# Minibinder substitutions against the P27 family phage terminase small subunit

Target, the P27 family phage terminase small subunit: MEEITKWADLKKSSSYKQKRGKIKNSLLRYLDANNAKKEPFTDMVEQYMTLWDTFNQLGIDIARRGVSVNGTHGLKKNDSVPEQQKTNKQMMSILAYLGMNPENLPPPEGDDDDDTI

Starting binder: SEAEEYRRMAEAAARRFDPGDPVSVSYFLSVYKNFGRAMAPEDLEEAERALELALEAAEALERNGDASEHVRKHKREVEELLAEVREERRRRQ

Structure prediction before any mutation:
């Protein structure tokens, strides 16, 4: 199995660039279809793509070093693991701001009381 | 108008503002930057206030270690716009 083990090599690879472009264009087409292809939403797409790169960079490190690493005083957690989790959470939050989250997160039941009551 | 659209977005961004969520702060930054830009031809005082709020959001992201290249780019744009608005206000007053 030929693995890319360095972020610099992954970032330059044809397959990564192609996948990255497809994701970005899908987001932009979604915005266009909703008459929202403008700021702040296009700024959020740029931010999402930056986070996508960060997510993959951290994934490379986790694949190389694992979830535990040797420290001066024994095993410790690889800091890339929690950082990748935070990155993913921010990516999901961006999708919500773009309006792509309503299909996954309906209004909470208890809070769907009619405000007219 | 473009200014009215961004005013509505700015009001919504303020209502949903969560200082503990970097995405919320980044959204606020982008919306207030654009509101300030759009308002400048119509009301320089309101434009300056909007841009000052955008700058505060960018600085908050920096203090919390959330200063990506995206944040730095928007901060530079806000600083440039703010300088332009302040210069124009001085010329008129």
């Amino acid at each position: 199995m030929e693995e890319i083990t360095k972020w610099a090599d992954l970032k330059k690879s044809s397959s990564y660039k192609q996948k990255r472009g497809k994701i970005k264009n899908s987001l932009l087409r979604y915005l266009d279809a909703n008459n929202a292809k403008k700021e702040p939403f296009t700024d959020m797409v740029e931010q999402y793509m930056t986070l996508w790169d960060t997510f993959n960079q951290l994934g490379i490190d986790i694949a190389r070093r694992g979830v535990s690493v040797n420290g001066t005083h024994g095993l410790k957690k690889n800091d890339s693991v929690p950082e990748q989790q935070k990155t993913n959470k921010q990516m999901m939050s961006i999708l919500a701001y773009l309006g792509m989250n309503p299909e996954n997160l309906p209004p909470p039941e208890g809070d769907d009381d009619d405000d007219t009551i | 108008s473009e200014a009215e659209e961004y005013r509505r977005m700015a009001e919504a961004a303020a209502r949903r503002f969560d200082p503990g969520d970097p995405v919320s702060v980044s959204y606020f930054l982008s919306v207030y930057k654009n509101f300030g830009r759009a308002m400048a031809p119509e009301d320089l005082e309101e434009a300056e206030r909007a841009l000052e709020l955008a700058l505060e959001a960018a600085e908050a992201l920096e203090r919390n270690g959330d200063a990506s290249e995206h944040v730095r780019k928007h901060k530079r744009e806000v600083e440039e716009l703010l300088a332009e608005v302040r210069e124009e206000r001085r010329r008129r007053q």

All structures and binding changes described here are computed predictions, not laboratory observations.

## N to K at position 34

Binder N34, on helix 2, rests against target E39 and hydrogen-bonds to it. What happens with lysine there?

The candidate is a far poorer predicted binder than the start, which remains the reference, meaning the best design so far. No reliable binding arrangement emerges, so the new contacts are unknown. Asparagine's short amide may supply a fit that a complementary charge cannot replace.

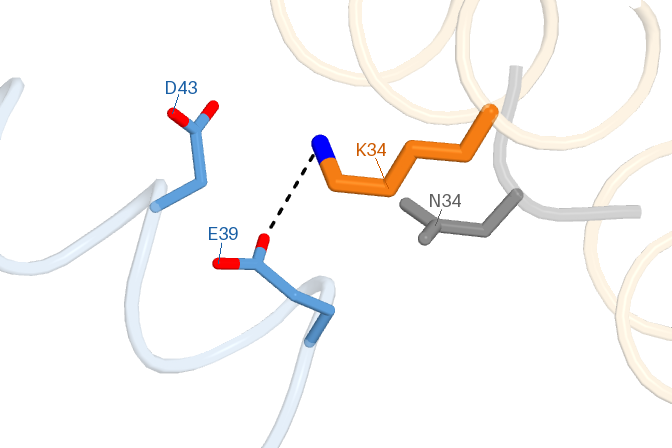
N to K at position 34 near target E39 and D43, with the old side chain gray, the new one orange and target residues blue. Each close-up shows one of several predicted models, with close polar atoms joined by dashes; the text counts only contacts that most of the models share.

## R to K at position 16

Binder R16, on helix 1, lies against target Y97. How does lysine, also positive, compare?

Computed binding goes down, and R16 stays. K16 only grazes Y97, and binder H70 loses contact with target Q47. Arginine's flat end can suit an aromatic ring, but the diminished Y97 contact need not be the cause.

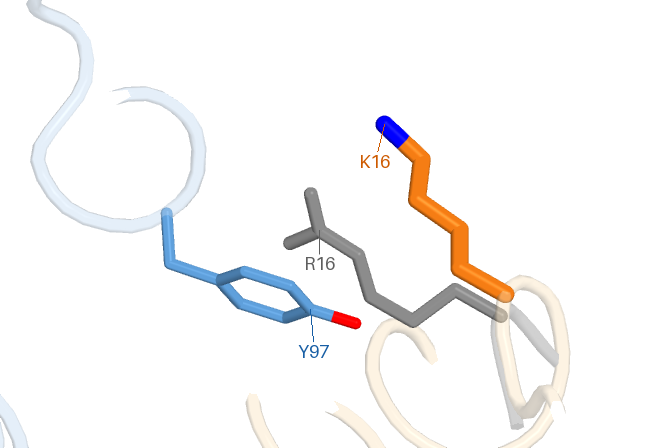
R to K at position 16, beside target Y97.

## K to R at position 33

On helix 2, binder K33 forms a salt bridge with target E39. What does arginine do in its place?

It underperforms in silico and is dropped. R33 keeps the bridge, but binder N34 loses its hydrogen bond to E39, and binder H70 leaves target Q47. The bulkier charged group may disturb its neighbors.

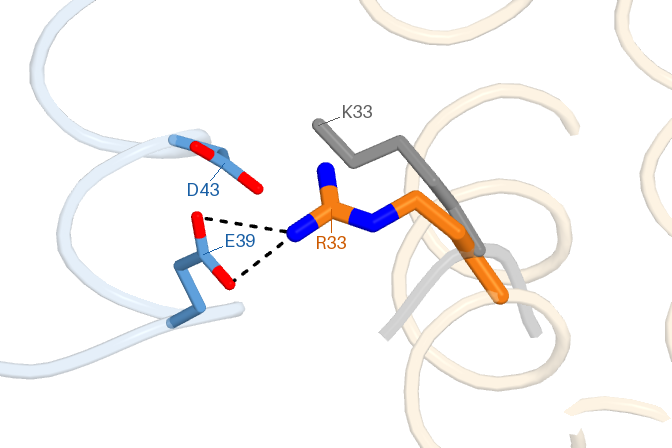
K to R at position 33, with target E39 and D43.

## S to L at position 26

Binder S26, on helix 2, hydrogen-bonds to target Q47. What follows when it becomes a nonpolar leucine?

This candidate scores above the reference and replaces it. L26 nestles against target M44 and Q47, probably burying more nonpolar surface than serine can. Binder H70 trades its Q47 contact for one with target E46 and gains a hydrogen bond to target D43, while binder S24 loses its hydrogen bond to target Y97.

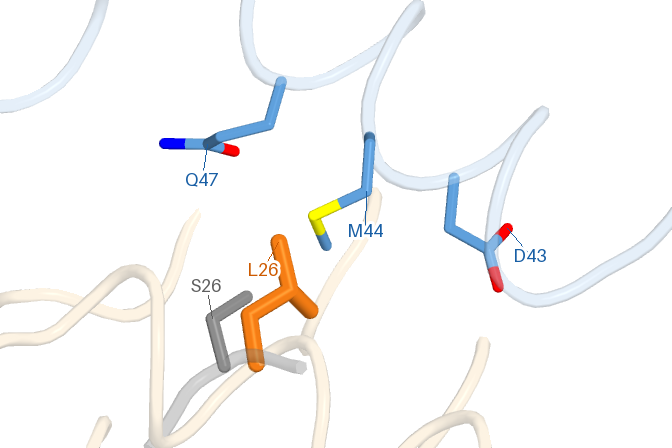
S to L at position 26, with target D43, M44 and Q47.

## R to K at position 16, Y to H at position 27, K to E at position 33

Binder R16 touches target Y97, binder Y27 on helix 2 covers target P40, M44 and Y97, and binder K33 pairs with target E39. What if they become lysine, histidine and glutamate, respectively?

Computed binding falls steeply, and the reference stands. The binder has no dependable placement. E33 could repel E39, and histidine offers less nonpolar surface than tyrosine, but the effects cannot be separated.

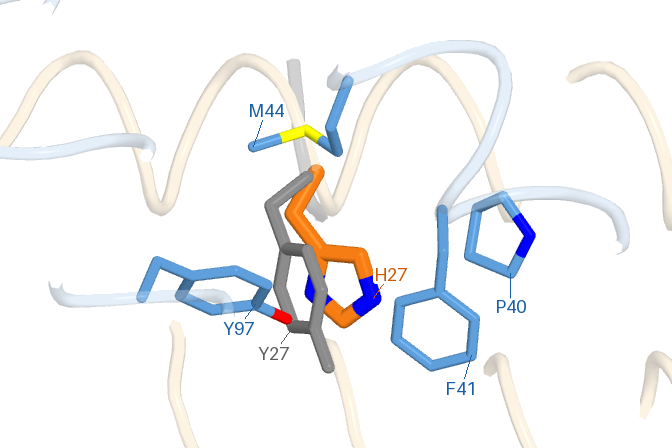
Y to H at position 27, with target P40, F41, M44 and Y97.

## A to S at position 14

Binder A14, on helix 1, makes no lasting contact with the target. Does serine there matter?

Predicted binding is essentially unchanged, and alanine stays. S14 does not engage the target either, which probably explains the indifference.

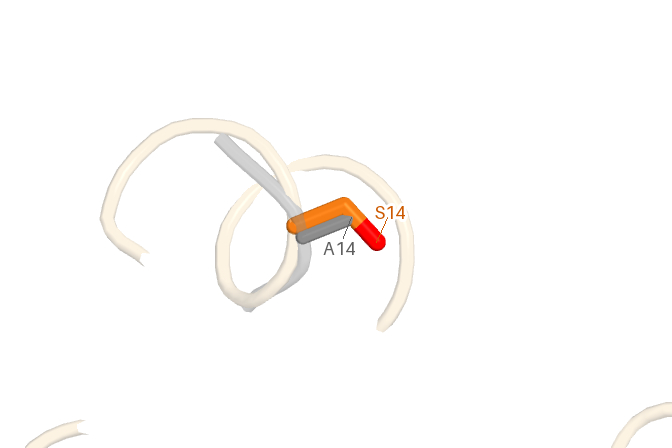
A to S at position 14, with no target residue near enough to draw.

## E to K at position 5, S to T at position 24, H to L at position 70

Binder E5 (helix 1) forms a salt bridge with target K38, and binder S24 (helix 2) brushes target Y97. Binder H70 (helix 4) touches target D43 and E46, hydrogen-bonding to D43. How do lysine, threonine and leucine fare in these places?

Together they are computed to be strongly unfavorable, and none is kept. The binder shifts, K5 sits near the like-charged K38, and L70 retains only its packing against D43. T24 still skims Y97, while binder S30 stops packing against D43. Repulsion and the lost hydrogen bond are plausible causes, though neither is isolated.

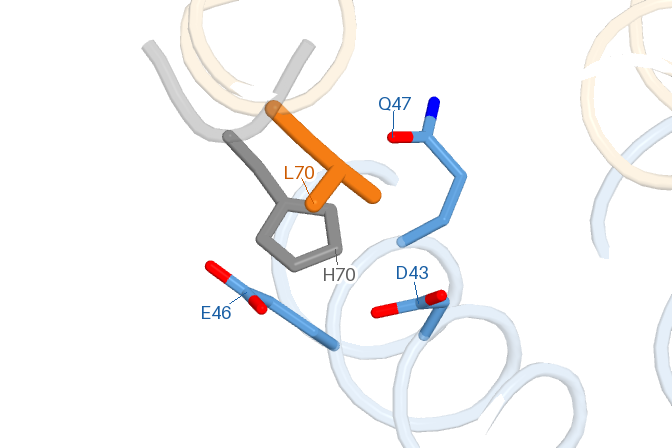
H to L at position 70, with target D43, E46 and Q47.

## H to K at position 74

In the reference, binder H74 on helix 4 leans on target D43 and hydrogen-bonds to it. What does lysine change?

Computed binding goes up, making this candidate the reference. K74 still lies against D43 and forms salt bridges with it and target E39. A long, reliably positive side chain likely suits this acidic patch better than a mostly neutral histidine.

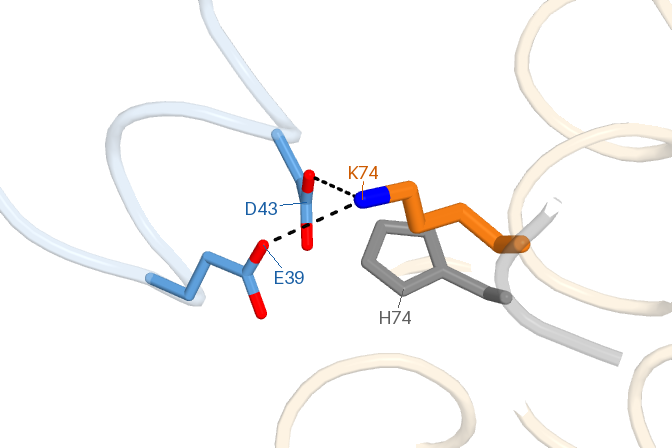
H to K at position 74, with target E39 and D43.

## S to I at position 24, Y to M at position 27, D to T at position 66

Binder S24 grazes target Y97, binder Y27 lies across target P40, M44 and Y97, and binder D66, in a loop, has no stable target contact. What comes of isoleucine, methionine and threonine at these positions?

The candidate scores far below the reference and is set aside. It docks differently: I24 meets the target's S26, Y30 and M100, M27 meets the target's I23, L27 and Y48, and T66 just reaches target P108. The combination may spoil the original fit, and new nonpolar contacts elsewhere do not appear to compensate.

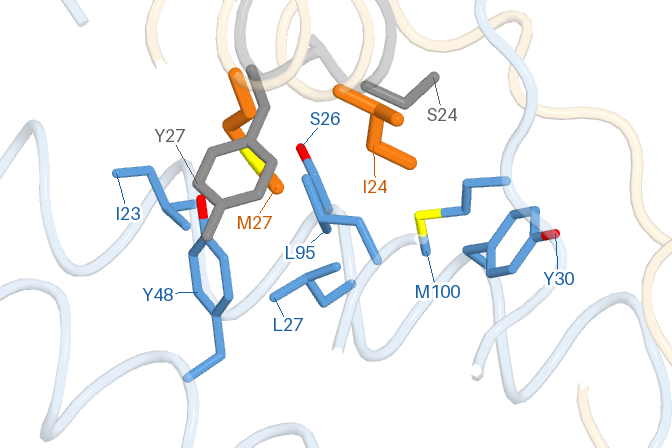
Y to M at position 27 and S to I at position 24, with the old binder overlaid on the new pose near target I23, S26, L27, Y30, Y48, L95 and M100.

## S to F at position 30

Binder S30, on helix 2, touches target P40 and D43 and hydrogen-bonds to D43. What is the effect of phenylalanine?

The two designs score about level in silico, so the reference holds. F30 contacts target P40, D43 and M44, but the hydrogen bond goes, binder L26 loses M44 and binder Y27 loses P40. Gains and losses may cancel.

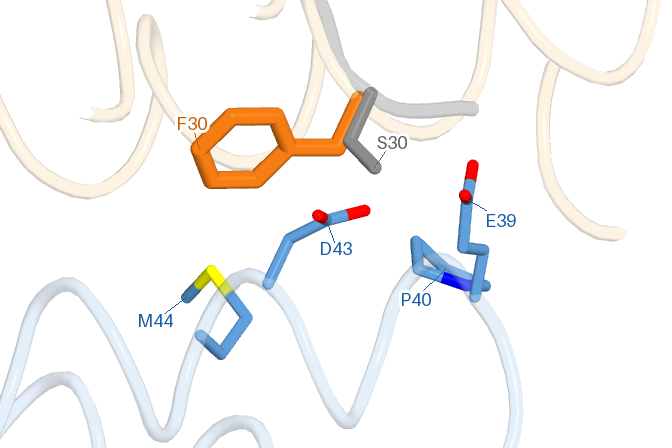
S to F at position 30, with target E39, P40, D43 and M44.

## V to L at position 23

Binder V23, on helix 2, sits among target Q90, S93, I94 and Y97. How does leucine, one carbon larger, perform?

It gives a much poorer predicted binder, and valine remains. L23 touches the same residues, so the contacts do not explain the drop. Valine's compact shape may simply fit better.

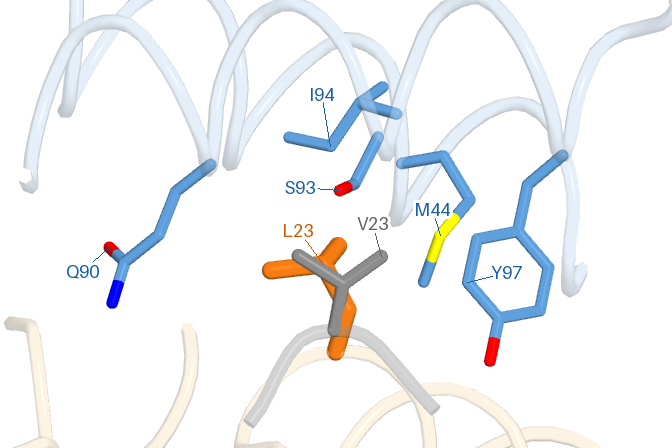
V to L at position 23, with target M44, Q90, S93, I94 and Y97.

## A to E at position 12, L to K at position 26, S to F at position 30

Binder A12, on helix 1, has no regular target partner, binder L26 contacts target M44 and Q47, and binder S30 contacts target P40 and D43. What if they become glutamate, lysine and phenylalanine?

The combination outperforms the reference in silico, and all three substitutions carry forward. E12 still has no partner, K26 lies along Q47 and hydrogen-bonds to it, and F30 spans P40, D43, M44 and Q47. Since phenylalanine alone is neutral, the gain may reflect a division of labor, with F30 covering M44 and K26 serving the polar Q47. A contribution from E12 cannot be excluded.

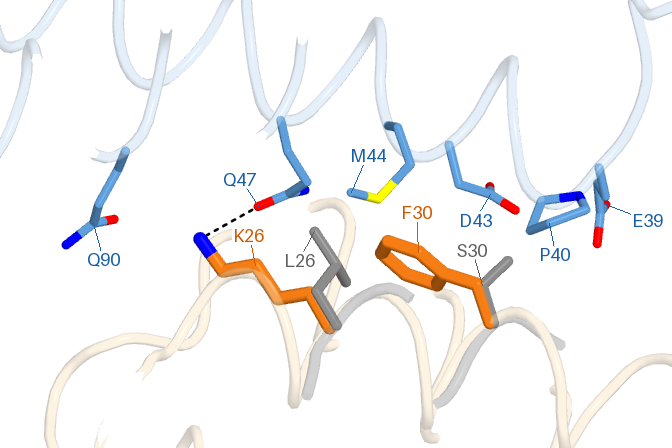
S to F at position 30 and L to K at position 26, with target E39, P40, D43, M44, Q47 and Q90.

## F to Y at position 30, K to R at position 33, K to H at position 74

Binder F30 covers target P40, D43, M44 and Q47. Binder K33 bridges to target E39, and binder K74 to E39 and D43. How do tyrosine, arginine and histidine compare?

They underperform by a wide margin in silico, leaving the reference intact. Y30 hydrogen-bonds to Q47, but both it and binder Y27 lose P40. H74 touches and hydrogen-bonds to D43 without salt bridges. R33 keeps its bridge, while binder N34 again loses its hydrogen bond. New contacts from binder R37 to E39 and binder H70 to Q47 seem insufficient. R33 and H74 each trail lysine in single comparisons, so tyrosine's share is unclear.

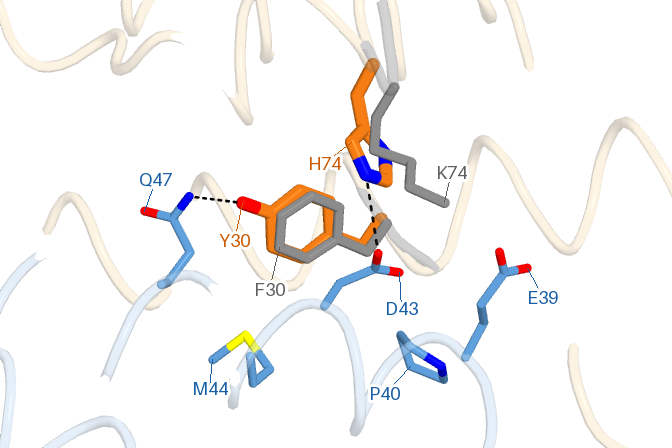
F to Y at position 30 and K to H at position 74, with target E39, P40, D43, M44 and Q47.

## R to N at position 16

Binder R16 still rests on target Y97. What does a shorter, neutral asparagine do?

Computed binding hardly moves, and arginine is retained. N16 has only a glancing contact with Y97, as K16 does in the earlier reference. Weakening that contact therefore seems insufficient to explain lysine's poorer result.

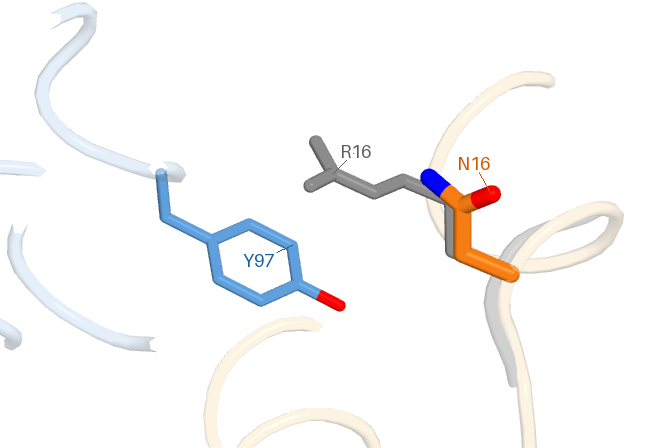
R to N at position 16, beside target Y97.

## S to L at position 24

Binder S24 scarcely reaches target Y97. What happens with the larger leucine?

The substitution is computed to be highly unfavorable and is not kept. L24 finds no steady target contact, the binder shifts, and binder V23 loses Y97. Threonine and isoleucine here also accompany altered placements, albeit alongside other substitutions, suggesting that this position needs to stay small.

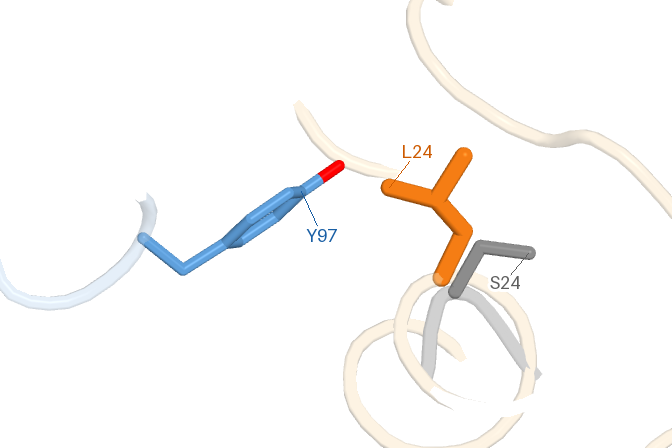
S to L at position 24, beside target Y97.

## P to S at position 22

Binder P22, on helix 2, lightly touches target Q90. Does serine make a difference?

The candidate is a comparable predicted binder, and proline stays. S22 hydrogen-bonds to Q90, but this bond may gain little over bonding to water.

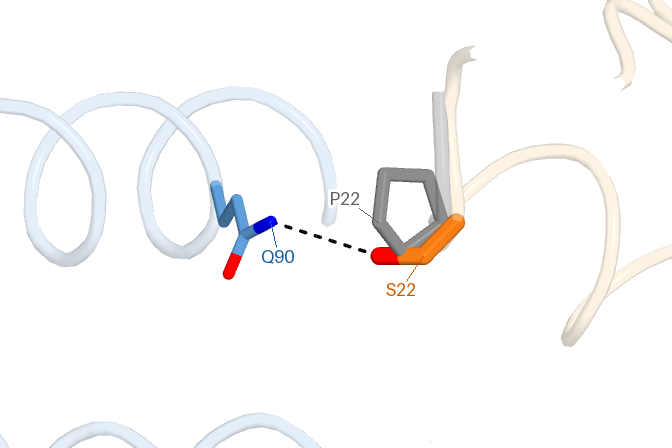
P to S at position 22, beside target Q90.

## The design with E12, K26, F30 and K74

The best design overall is a far better predicted binder than the start. It carries A to E at position 12, S to K at position 26, S to F at position 30 and H to K at position 74.

Its sequence: SEAEEYRRMAEEAARRFDPGDPVSVKYFLFVYKNFGRAMAPEDLEEAERALELALEAAEALERNGDASEHVRKKKREVEELLAEVREERRRRQ

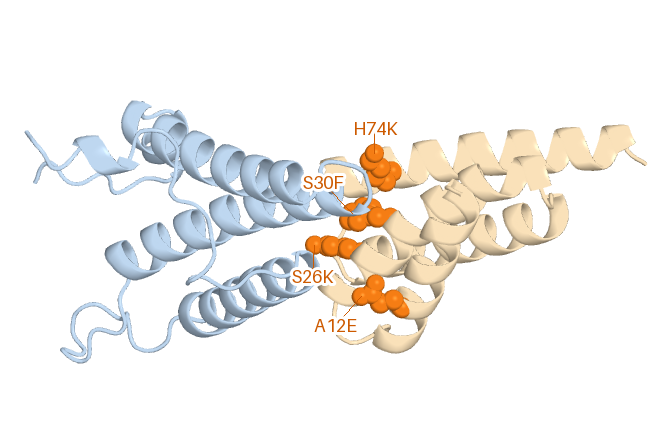
The whole final complex, with the target pale blue, the binder pale orange and side chains that differ from the start as orange spheres.

## What does this target want from a binder?

The predictions favor a nonpolar center on binder helix 2. A compact V23 fits among target Q90, S93, I94 and Y97, aromatic Y27 and F30 cover target P40 and M44, and binder V31 and M9 add contacts with P40. At position 26, a longer side chain lying against target Q47 is favored over serine: leucine alone, or lysine together with F30 and E12.

Around that center, they favor closely matched polar partners. Binder K33, N34, H70 and K74 serve the acidic patch of target E39, D43 and E46, while binder E5 pairs with target K38. Charge alone seems insufficient, since lysine improves computed binding at position 74 but sharply reduces it at position 34.

The predictions disfavor leucine at binder positions 23 and 24, arginine at 33 and lysine at 16, so even conservative substitutions deserve caution. Like charges at binder positions 5 and 33, facing target K38 and E39, also look best avoided, though that evidence comes only from combined substitutions.